The target was a transporter from Campylobacterota, or possibly one domain of it: MSTLAATVESIQSNDGLNIVTFALGEQALSMVSLELDEALSVGSKCLLGVNASSVAIGKNLSGMLSYSNQLSARITAIESGELLARIVLDISGNRLESLITLASCKRLGLKRGDEVTALIKGTELSVSRVLA

The starting design was a 79-residue minibinder: HRMTKDDIAQLRFMADVREDFEGALEFVQVQQRRLRRLSGGGSRYVEEFRRMYDEREREIYAELRELDAERRDFVAARQ

The predicted pose of the binder on its target:
């Protein structure tokens, strides 16, 4: 599981649904949850968690996507197996991993140094730890 | 017939991938437990989130089954 260091910018709640926006350097993240840690408030510094299989990659995108989280990233490493590839990303100084099929890796022509978009649903983010 | 260094590296990669899917499954199961606690609390979103995480769970189990089958085939081909 990858962790991202982020600061809470806003919390919006309605009918038990919570939408939390975080700052991640110059970028923003959105988390959707039905329960929040009691310590979480605007200005809280957090470690966010996401599993590599929940991180999709877009390259040379055009049009609009429904993903709440579309993060500018650079590929720093690729580890390939026979059927799957692990893609290591740098996102505003944070390390994030993505797990995709080797066929997708090849179809996208992914290479170290590529600038790509990391795609994460807000429902697949979690707060691993509230720091302060 | 013995496994090469490359074969051992592939088995390690498969194990690392399996750990990631297991972590994803644990995340989903945590969300499912939260949703069971919230049932009857009046939130209109509980049922939709429950269906979403149930579907995600089925996807992860399918990935784990496929990965386990691939590992078995990989090992069998090297006997």
């Amino acid at each position: 599981m990858s962790t991202l260091a982020a600061t809470v910018e806003s919390i919006q709640s309605n009918d038990g649904l919570n939408i939390v926006t975080f700052a991640l350097g110059e970028q923003a993240l959105s988390m959707v949850s039905l329960e929040l840690d009691e310590a979480l408030s605007v200005g809280s510094k957090c470690l966010l968690g996401v599993n590599a299989s929940s991180v999709a990659i877009g390259k040379n995108l055009s049009g609009m996507l429904s993903y709440s989280n579309q993060l500018s990233a650079r590929i720093t490493a690729i580890e390939s197996g026979e059927l799957l590839a692990r893609i290591v990303l740098d996102i505003s100084g944070n390390r994030l991993e993505s797990l995709i099929t080797l066929a997708s890796c090849k179809r996208l022509g992914l290479k170290r140094g590529d600038e790509v978009t990391a795609l994460i649903k807000g429902t697949e983010l979690s707060v691993s730890r509230v720091l302060a | 017939h013995r496994m090469t260094k490359d074969d051992i590296a592939q088995l390690r990669f498969m194990a690392d991938v399996r750990e990631d899917f297991e972590g994803a499954l644990e995340f989903v199961q945590v969300q499912q437990r939260r949703l069971r606690r919230l049932s009857g609390g009046g939130s209109r979103y509980v049922e939709e989130f429950r269906r979403m995480y149930d579907e995600r769970e089925r996807e992860i189990y399918a990935e784990l089954r496929e990965l386990d089958a691939e590992r078995r085939d990989f090992v069998a081909a090297r006997q």

The site ran from a hydrophobic patch around target Leu84 and Leu99, across a polar middle including Ser53, Thr123 and Glu124, to Leu17 and Leu34, which were flanked by the acidic Asp15 and Glu35. The binder met it with two helices and their connecting loop. All structures were predicted, and each effect came from comparing computed interfaces, with nothing measured. Every step mutated the best binder so far, called the parent.

The first step put valine in place of Phe13 and lysine in place of Glu70. Phe13, in the first helix, had lain across target Glu79 to Gly81, Leu84 and Ala85, while Glu70, in the second, touched target Leu83. Predicted affinity decreased sharply, and the model could no longer place the binder reliably. Losing the broad ring was a plausible cause, although the lysine may have contributed.

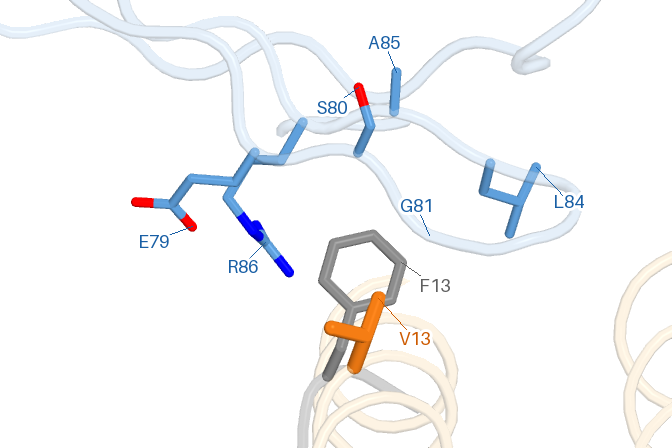
Valine in place of Phe13 near target Gly81, Leu84 and Ala85, with the old side chain gray, the new one orange and target residues blue. Only one of the repeated predictions is pictured each time, with dashes for its possible hydrogen bonds; the description keeps to bonds found in a majority of the models.

Next came methionine in place of Phe27, a first-helix residue resting on target Glu124 and Ser126. This variant was expected to be a much weaker binder. Methionine only brushed target Asn51 and Ser126, suggesting that a flexible chain could not reproduce the ring's flat packing surface.

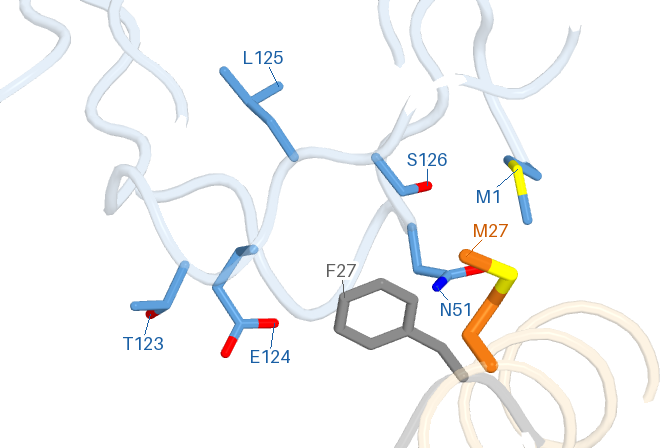
Methionine in place of Phe27, among target Asn51, Glu124 and Ser126.

Alanine in place of Val17 shortened a first-helix side chain that sat against target Leu99. Predicted affinity increased, and this design became the parent. Alanine kept the contact, while binder Phe13 gained one with target Arg86. The smaller residue, which also favors helices, may have let the surfaces settle together.

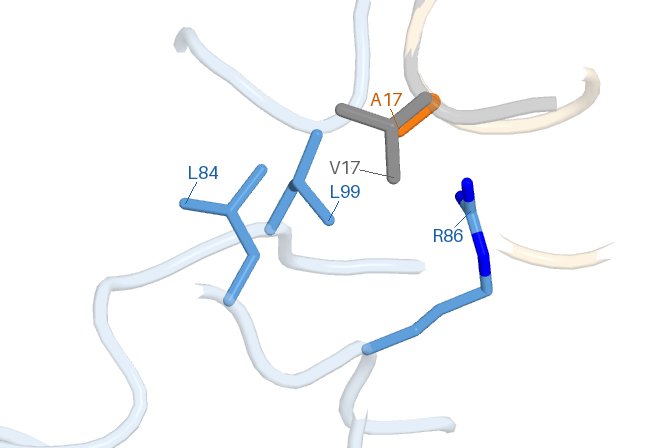
Alanine in place of Val17, beside target Leu84, Arg86 and Leu99.

The following step combined glycine in place of Phe21 with proline in place of Arg44. Phe21 had covered target Ser53, Leu84 and Leu99, and Arg44 had formed a salt bridge with target Asp15. A large decrease in predicted affinity resulted. Neither replacement held a steady contact, and since both can also destabilize helices, either could have been responsible.

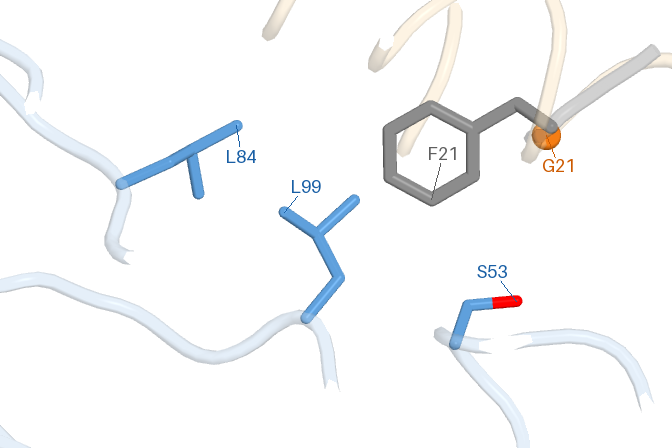
Glycine in place of Phe21, facing target Ser53, Leu84 and Leu99.

Lysine in place of Arg34 altered the first helix where it made a salt bridge with target Glu35. Predicted affinity was essentially unchanged, and the parent stayed. Lysine only grazed the glutamate, so this bridge apparently contributed little.

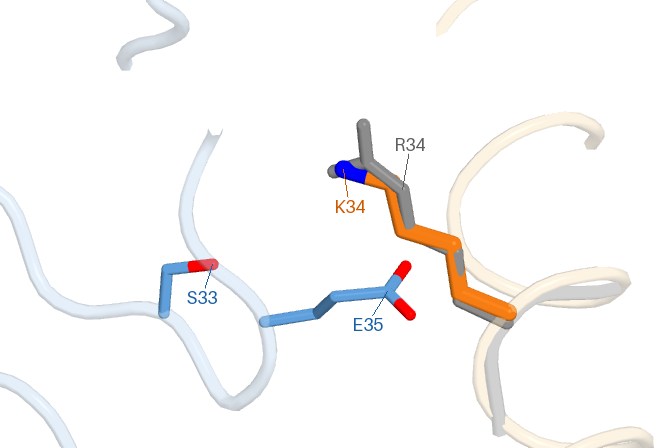
Lysine in place of Arg34, near target Ser33 and Glu35.

Leucine was then tried in place of both Ala24, which touched target Asn51, and Tyr53, which hydrogen-bonded to the backbone of target Thr123. A far weaker binder was predicted. Leu24 still touched Asn51, but Leu53 made no lasting contact, and binder Gln10 and Phe13 lost their hold on target Ser80. Crowding at one position or the missing hydroxyl at the other might have shifted the binder.

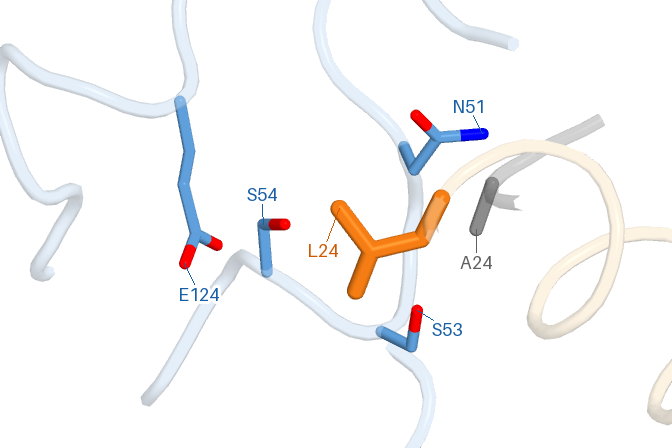
Leucine in place of Ala24, near target Asn51, Ser53 and Glu124.

In the connecting loop, lysine in place of Leu38 changed a residue that leaned on target Leu34. The expected binding strength held level, and the mutation was set aside. Lysine kept that packing and added a hydrogen bond to the Leu34 backbone, perhaps offset by the loss of contact between binder Tyr45 and target Asp15.

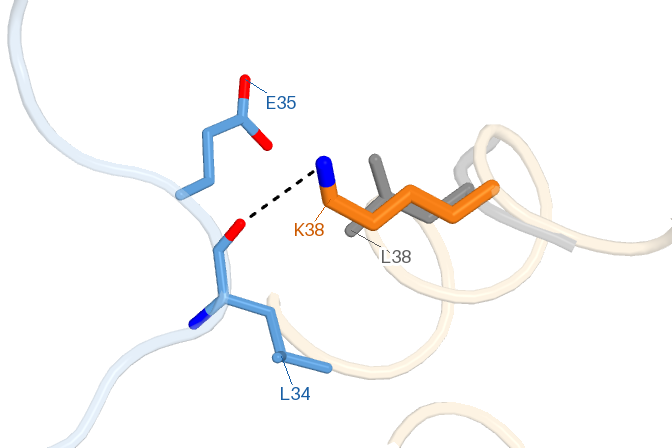
Lysine in place of Leu38, beside target Leu34 and Glu35.

Histidine in place of Arg78 changed the far end of the second helix, which had no persistent target contact. Predicted affinity stayed about the same, leaving the parent in place. The histidine also remained clear of the target, which probably explained the indifference.

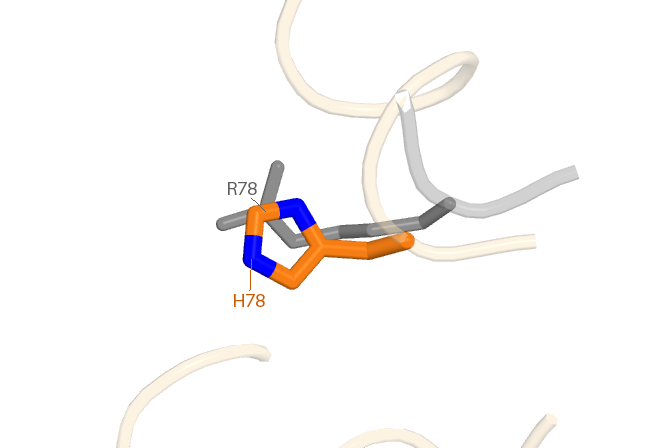
Histidine in place of Arg78, with no target residue close enough to draw.

Another step paired glutamate in place of Gln10 with leucine in place of Phe49. Gln10 had touched target Gly81 and hydrogen-bonded to the Ser80 backbone, while Phe49 had packed against target Leu17, Val32, Leu34 and Thr123. The result was expected to be a stronger binder, and both mutations were carried forward. Glu10 bonded to the backbone of target Glu82, whereas Leu49 made only glancing contacts. Binder Phe27 reached target Thr123 and binder Tyr45 bonded to the backbone of target Asp15, although the Arg44 salt bridge disappeared. The gain may have reflected this reseating, and could not be assigned to either mutation.

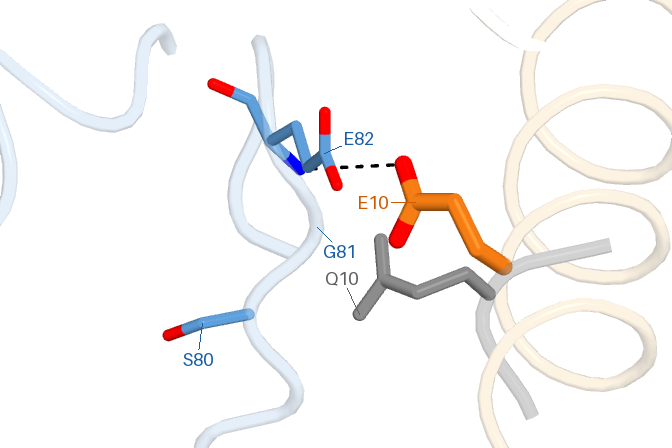
Glutamate in place of Gln10, along target Ser80, Gly81 and Glu82.

Tryptophan in place of Asp16, which grazed target Arg86, came with serine in place of Ala17, which met target Leu99. There was no appreciable change in predicted affinity, and neither was kept. Tryptophan spread over target Ala52, Arg86 and Leu99 while serine made only light contact, so a gain and a loss may have cancelled.

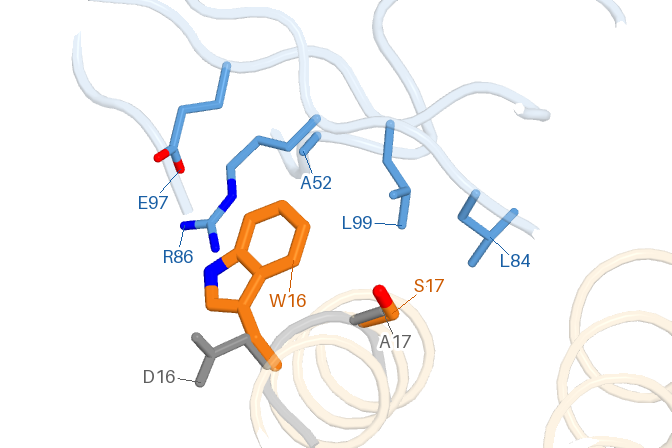
Tryptophan in place of Asp16 and serine in place of Ala17, near target Ala52, Arg86 and Leu99.

Methionine in place of Glu10 was next combined with glutamate in place of Asp20. Glu10 had bonded to the backbone of target Glu82, and Asp20 had packed on target Asn51 and Ala52, with hydrogen bonds to Ala52 and Ser53. Predicted affinity decreased. Methionine kept the packing without the bond, and the longer Glu20 left Ser53 and approached the like-charged target Glu97. Either change could have been costly.

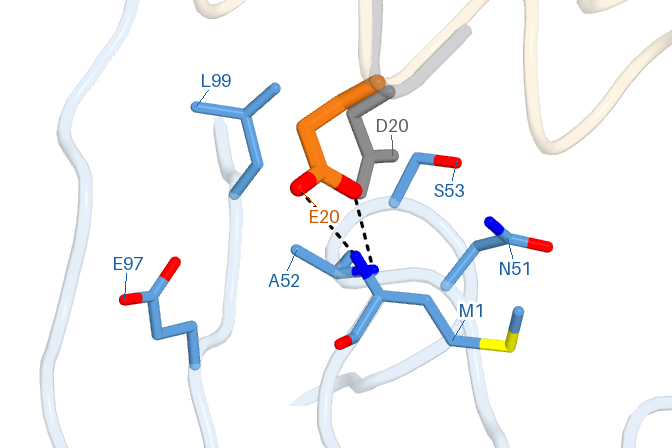
Glutamate in place of Asp20, near target Ala52, Ser53 and Glu97.

Lysine in place of Arg34, then touching target Leu34 and bridging to Glu35, was joined by alanine in place of Tyr45, which had contacted target Asp15 and Leu17. The variant was expected to bind much like the parent and was not adopted. The salt bridge and the tyrosine's hydrogen bond both vanished and alanine scarcely reached Leu17, suggesting that this edge of the site was forgiving.

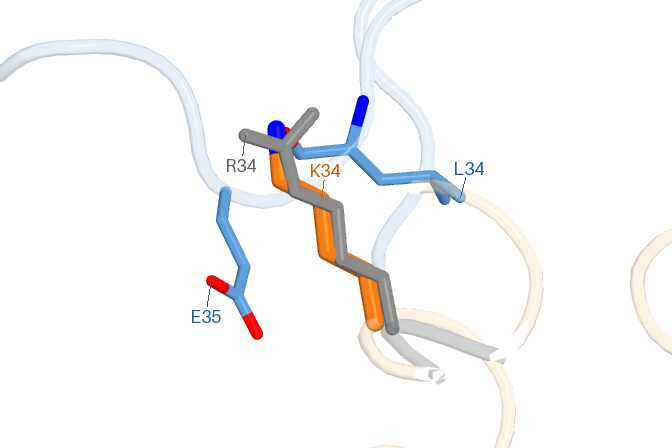
Lysine in place of Arg34, shown from the paired mutation with target Leu34 and Glu35.

Lysine in place of Arg34 was then tested alone, against the same contacts with target Leu34 and Glu35. Predicted affinity hardly moved, and arginine remained. A hydrogen bond to the Leu34 backbone replaced the salt bridge, apparently an even trade.

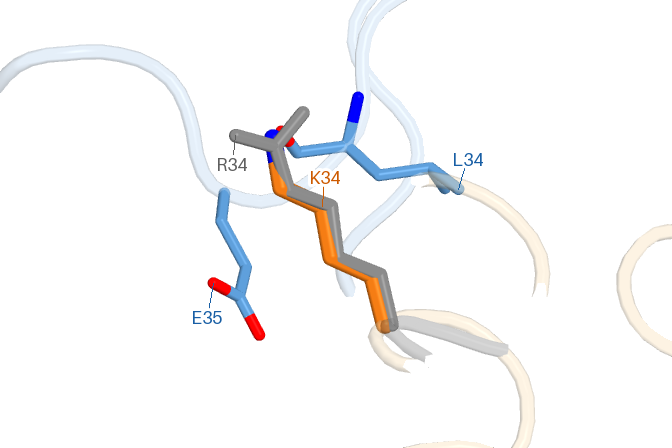
Lysine alone in place of Arg34, beside target Leu34 and Glu35.

Proline in place of Ala17, against target Leu99, was paired with valine in place of Arg34, the partner of target Glu35. Predicted affinity fell steeply, and no dependable binding arrangement emerged. Proline lacks the amide hydrogen that a helix needs and may have distorted the first helix, though the valine's share was unknown.

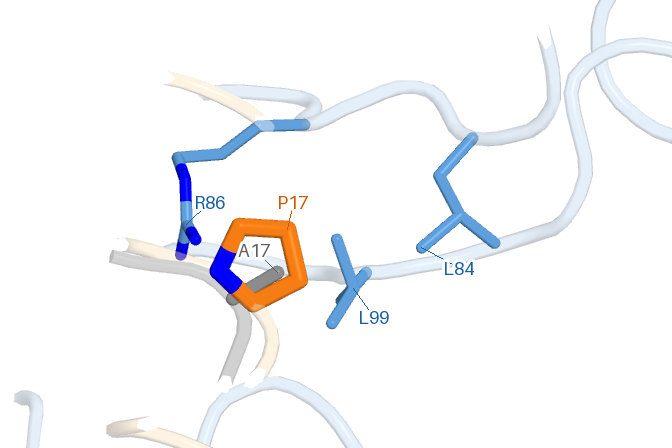
Proline in place of Ala17, facing target Leu84, Arg86 and Leu99.

On the second helix, alanine in place of Leu67 accompanied aspartate in place of Glu70. Leu67 had skimmed target Leu83 and Leu84, and Glu70 had touched Leu83 close to the like-charged Glu82. This design was expected to be a weaker binder. Ala67 lost contact while Asp70 still touched Leu83, so thinner cover over the leucines was one possible reason.

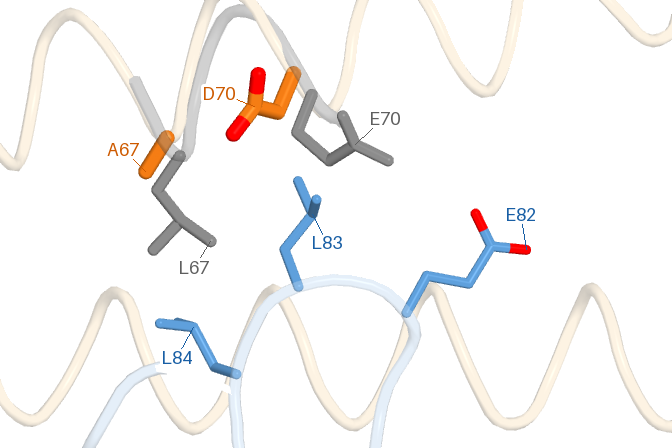
Alanine in place of Leu67 and aspartate in place of Glu70, near target Glu82, Leu83 and Leu84.

Lysine in place of Leu38 was tried on the current parent, where the leucine only brushed target Gly16 and Leu34. No real difference in affinity was predicted, and the parent stood. Lysine packed on Leu34 and bonded to the Gly16 backbone, but such a bond may gain little when it merely replaces bonds to water.

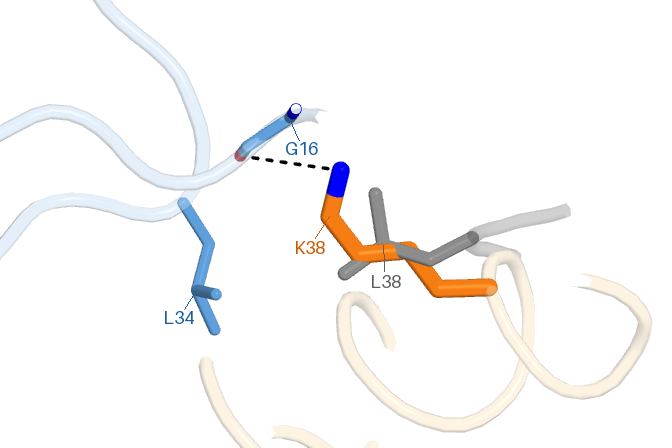
Lysine in place of Leu38, near target Gly16 and Leu34.

Lysine in place of Leu38, beside those same residues, was then combined with phenylalanine in place of Glu70, which lay on target Leu83 near Glu82. Predicted affinity increased, and both mutations passed into the new parent. Lys38 bonded to the backbones of target Gly16 and Leu34, and Phe70 packed on Glu82 and Leu83. Because lysine alone had been neutral, phenylalanine probably supplied the gain by relieving charge repulsion and adding nonpolar surface.

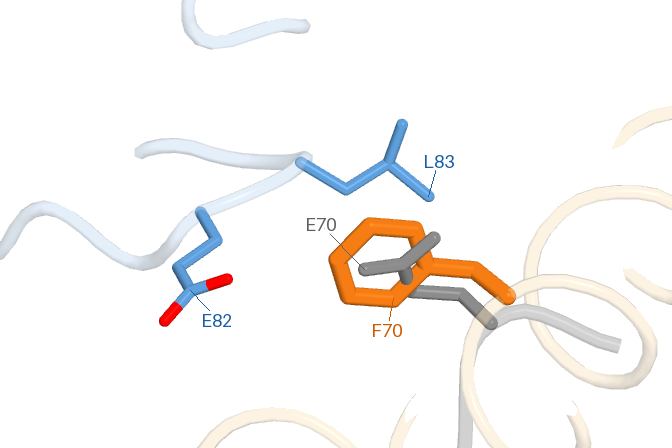
Phenylalanine in place of Glu70, against target Glu82 and Leu83.

Serine in place of Asp16, which lightly touched target Arg86, came with tryptophan in place of Phe74, which rested on target Glu82. Expected binding was comparable to the parent's, and neither was retained. Ser16 hydrogen-bonded to Arg86, while Trp74 bonded to Glu82 and binder Arg78 formed a salt bridge with it. The contacts did not explain why these additions brought no gain.

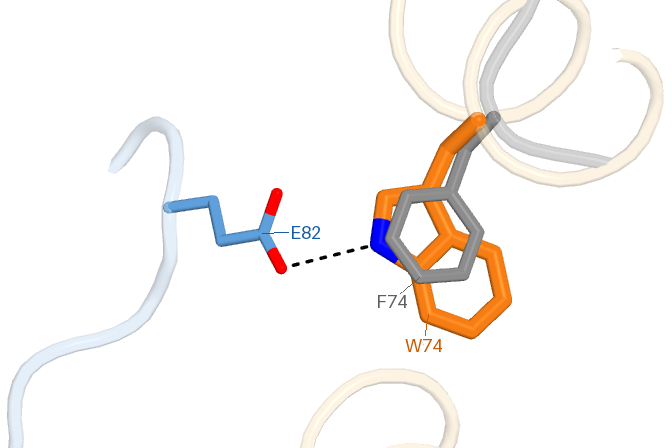
Tryptophan in place of Phe74, beside target Glu82.

Tyrosine in place of Phe21 added a hydroxyl to the ring covering target Ser53, Leu84 and Leu99. Predicted affinity remained level, so phenylalanine stayed. Tyrosine touched the same residues, suggesting that the ring did the work.

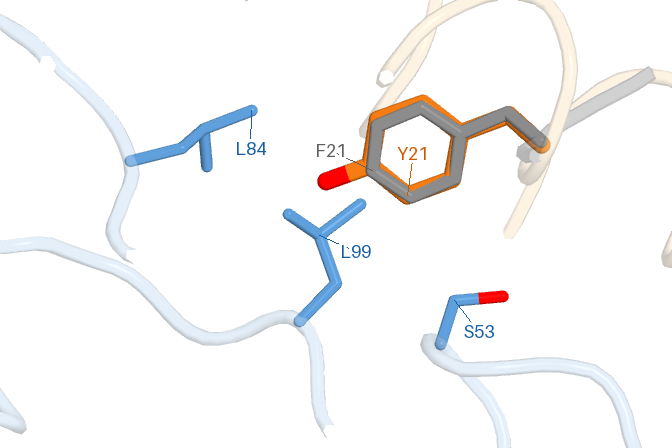
Tyrosine in place of Phe21, facing target Ser53, Leu84 and Leu99.

The best design carried Glu10, Ala17, Lys38, Leu49 and Phe70. It had a confidently modelled interface and was expected to be a far stronger binder than the starting design: HRMTKDDIAELRFMADAREDFEGALEFVQVQQRRLRRKSGGGSRYVEELRRMYDEREREIYAELRELDAFRRDFVAARQ

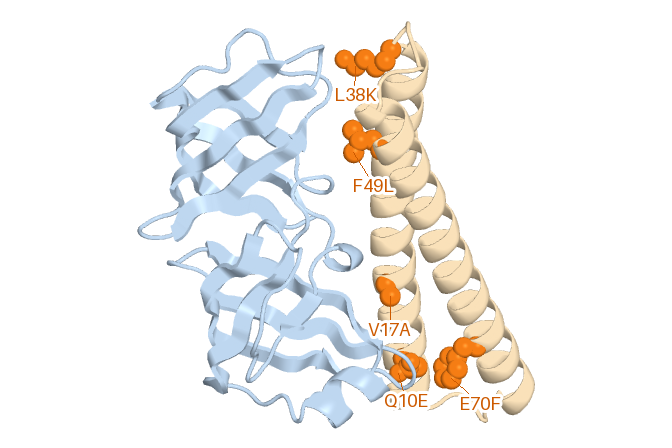
The final complex, with the target pale blue, the binder pale orange and the side chains that differ from the start as orange spheres.

Overall, the predictions favored an aromatic face on the binder's first helix: Phe13 over target Leu84 and Ala85, phenylalanine or tyrosine at 21 over target Leu99, and Phe27 against target Glu124, with a small residue at 17. Only Phe27 was shown to matter by a single mutation. Beside target Glu82 and Leu83, they preferred phenylalanine to an acid at binder position 70.

The favored design also kept hydrogen bonds from binder Glu10, Tyr53 and Arg56 to target Glu82, Thr123, and Ser53 and Ser54, respectively, although none was tested alone. Binder positions 34, 38, 45 and 78 tolerated the conservative or neutral changes described, and extra polar contacts did not reliably help. The predictions argued against removing the first helix's rings and, less certainly, against glycine or proline in the helices, extra bulk at 24, a longer acid at 20 or a smaller side chain at 67.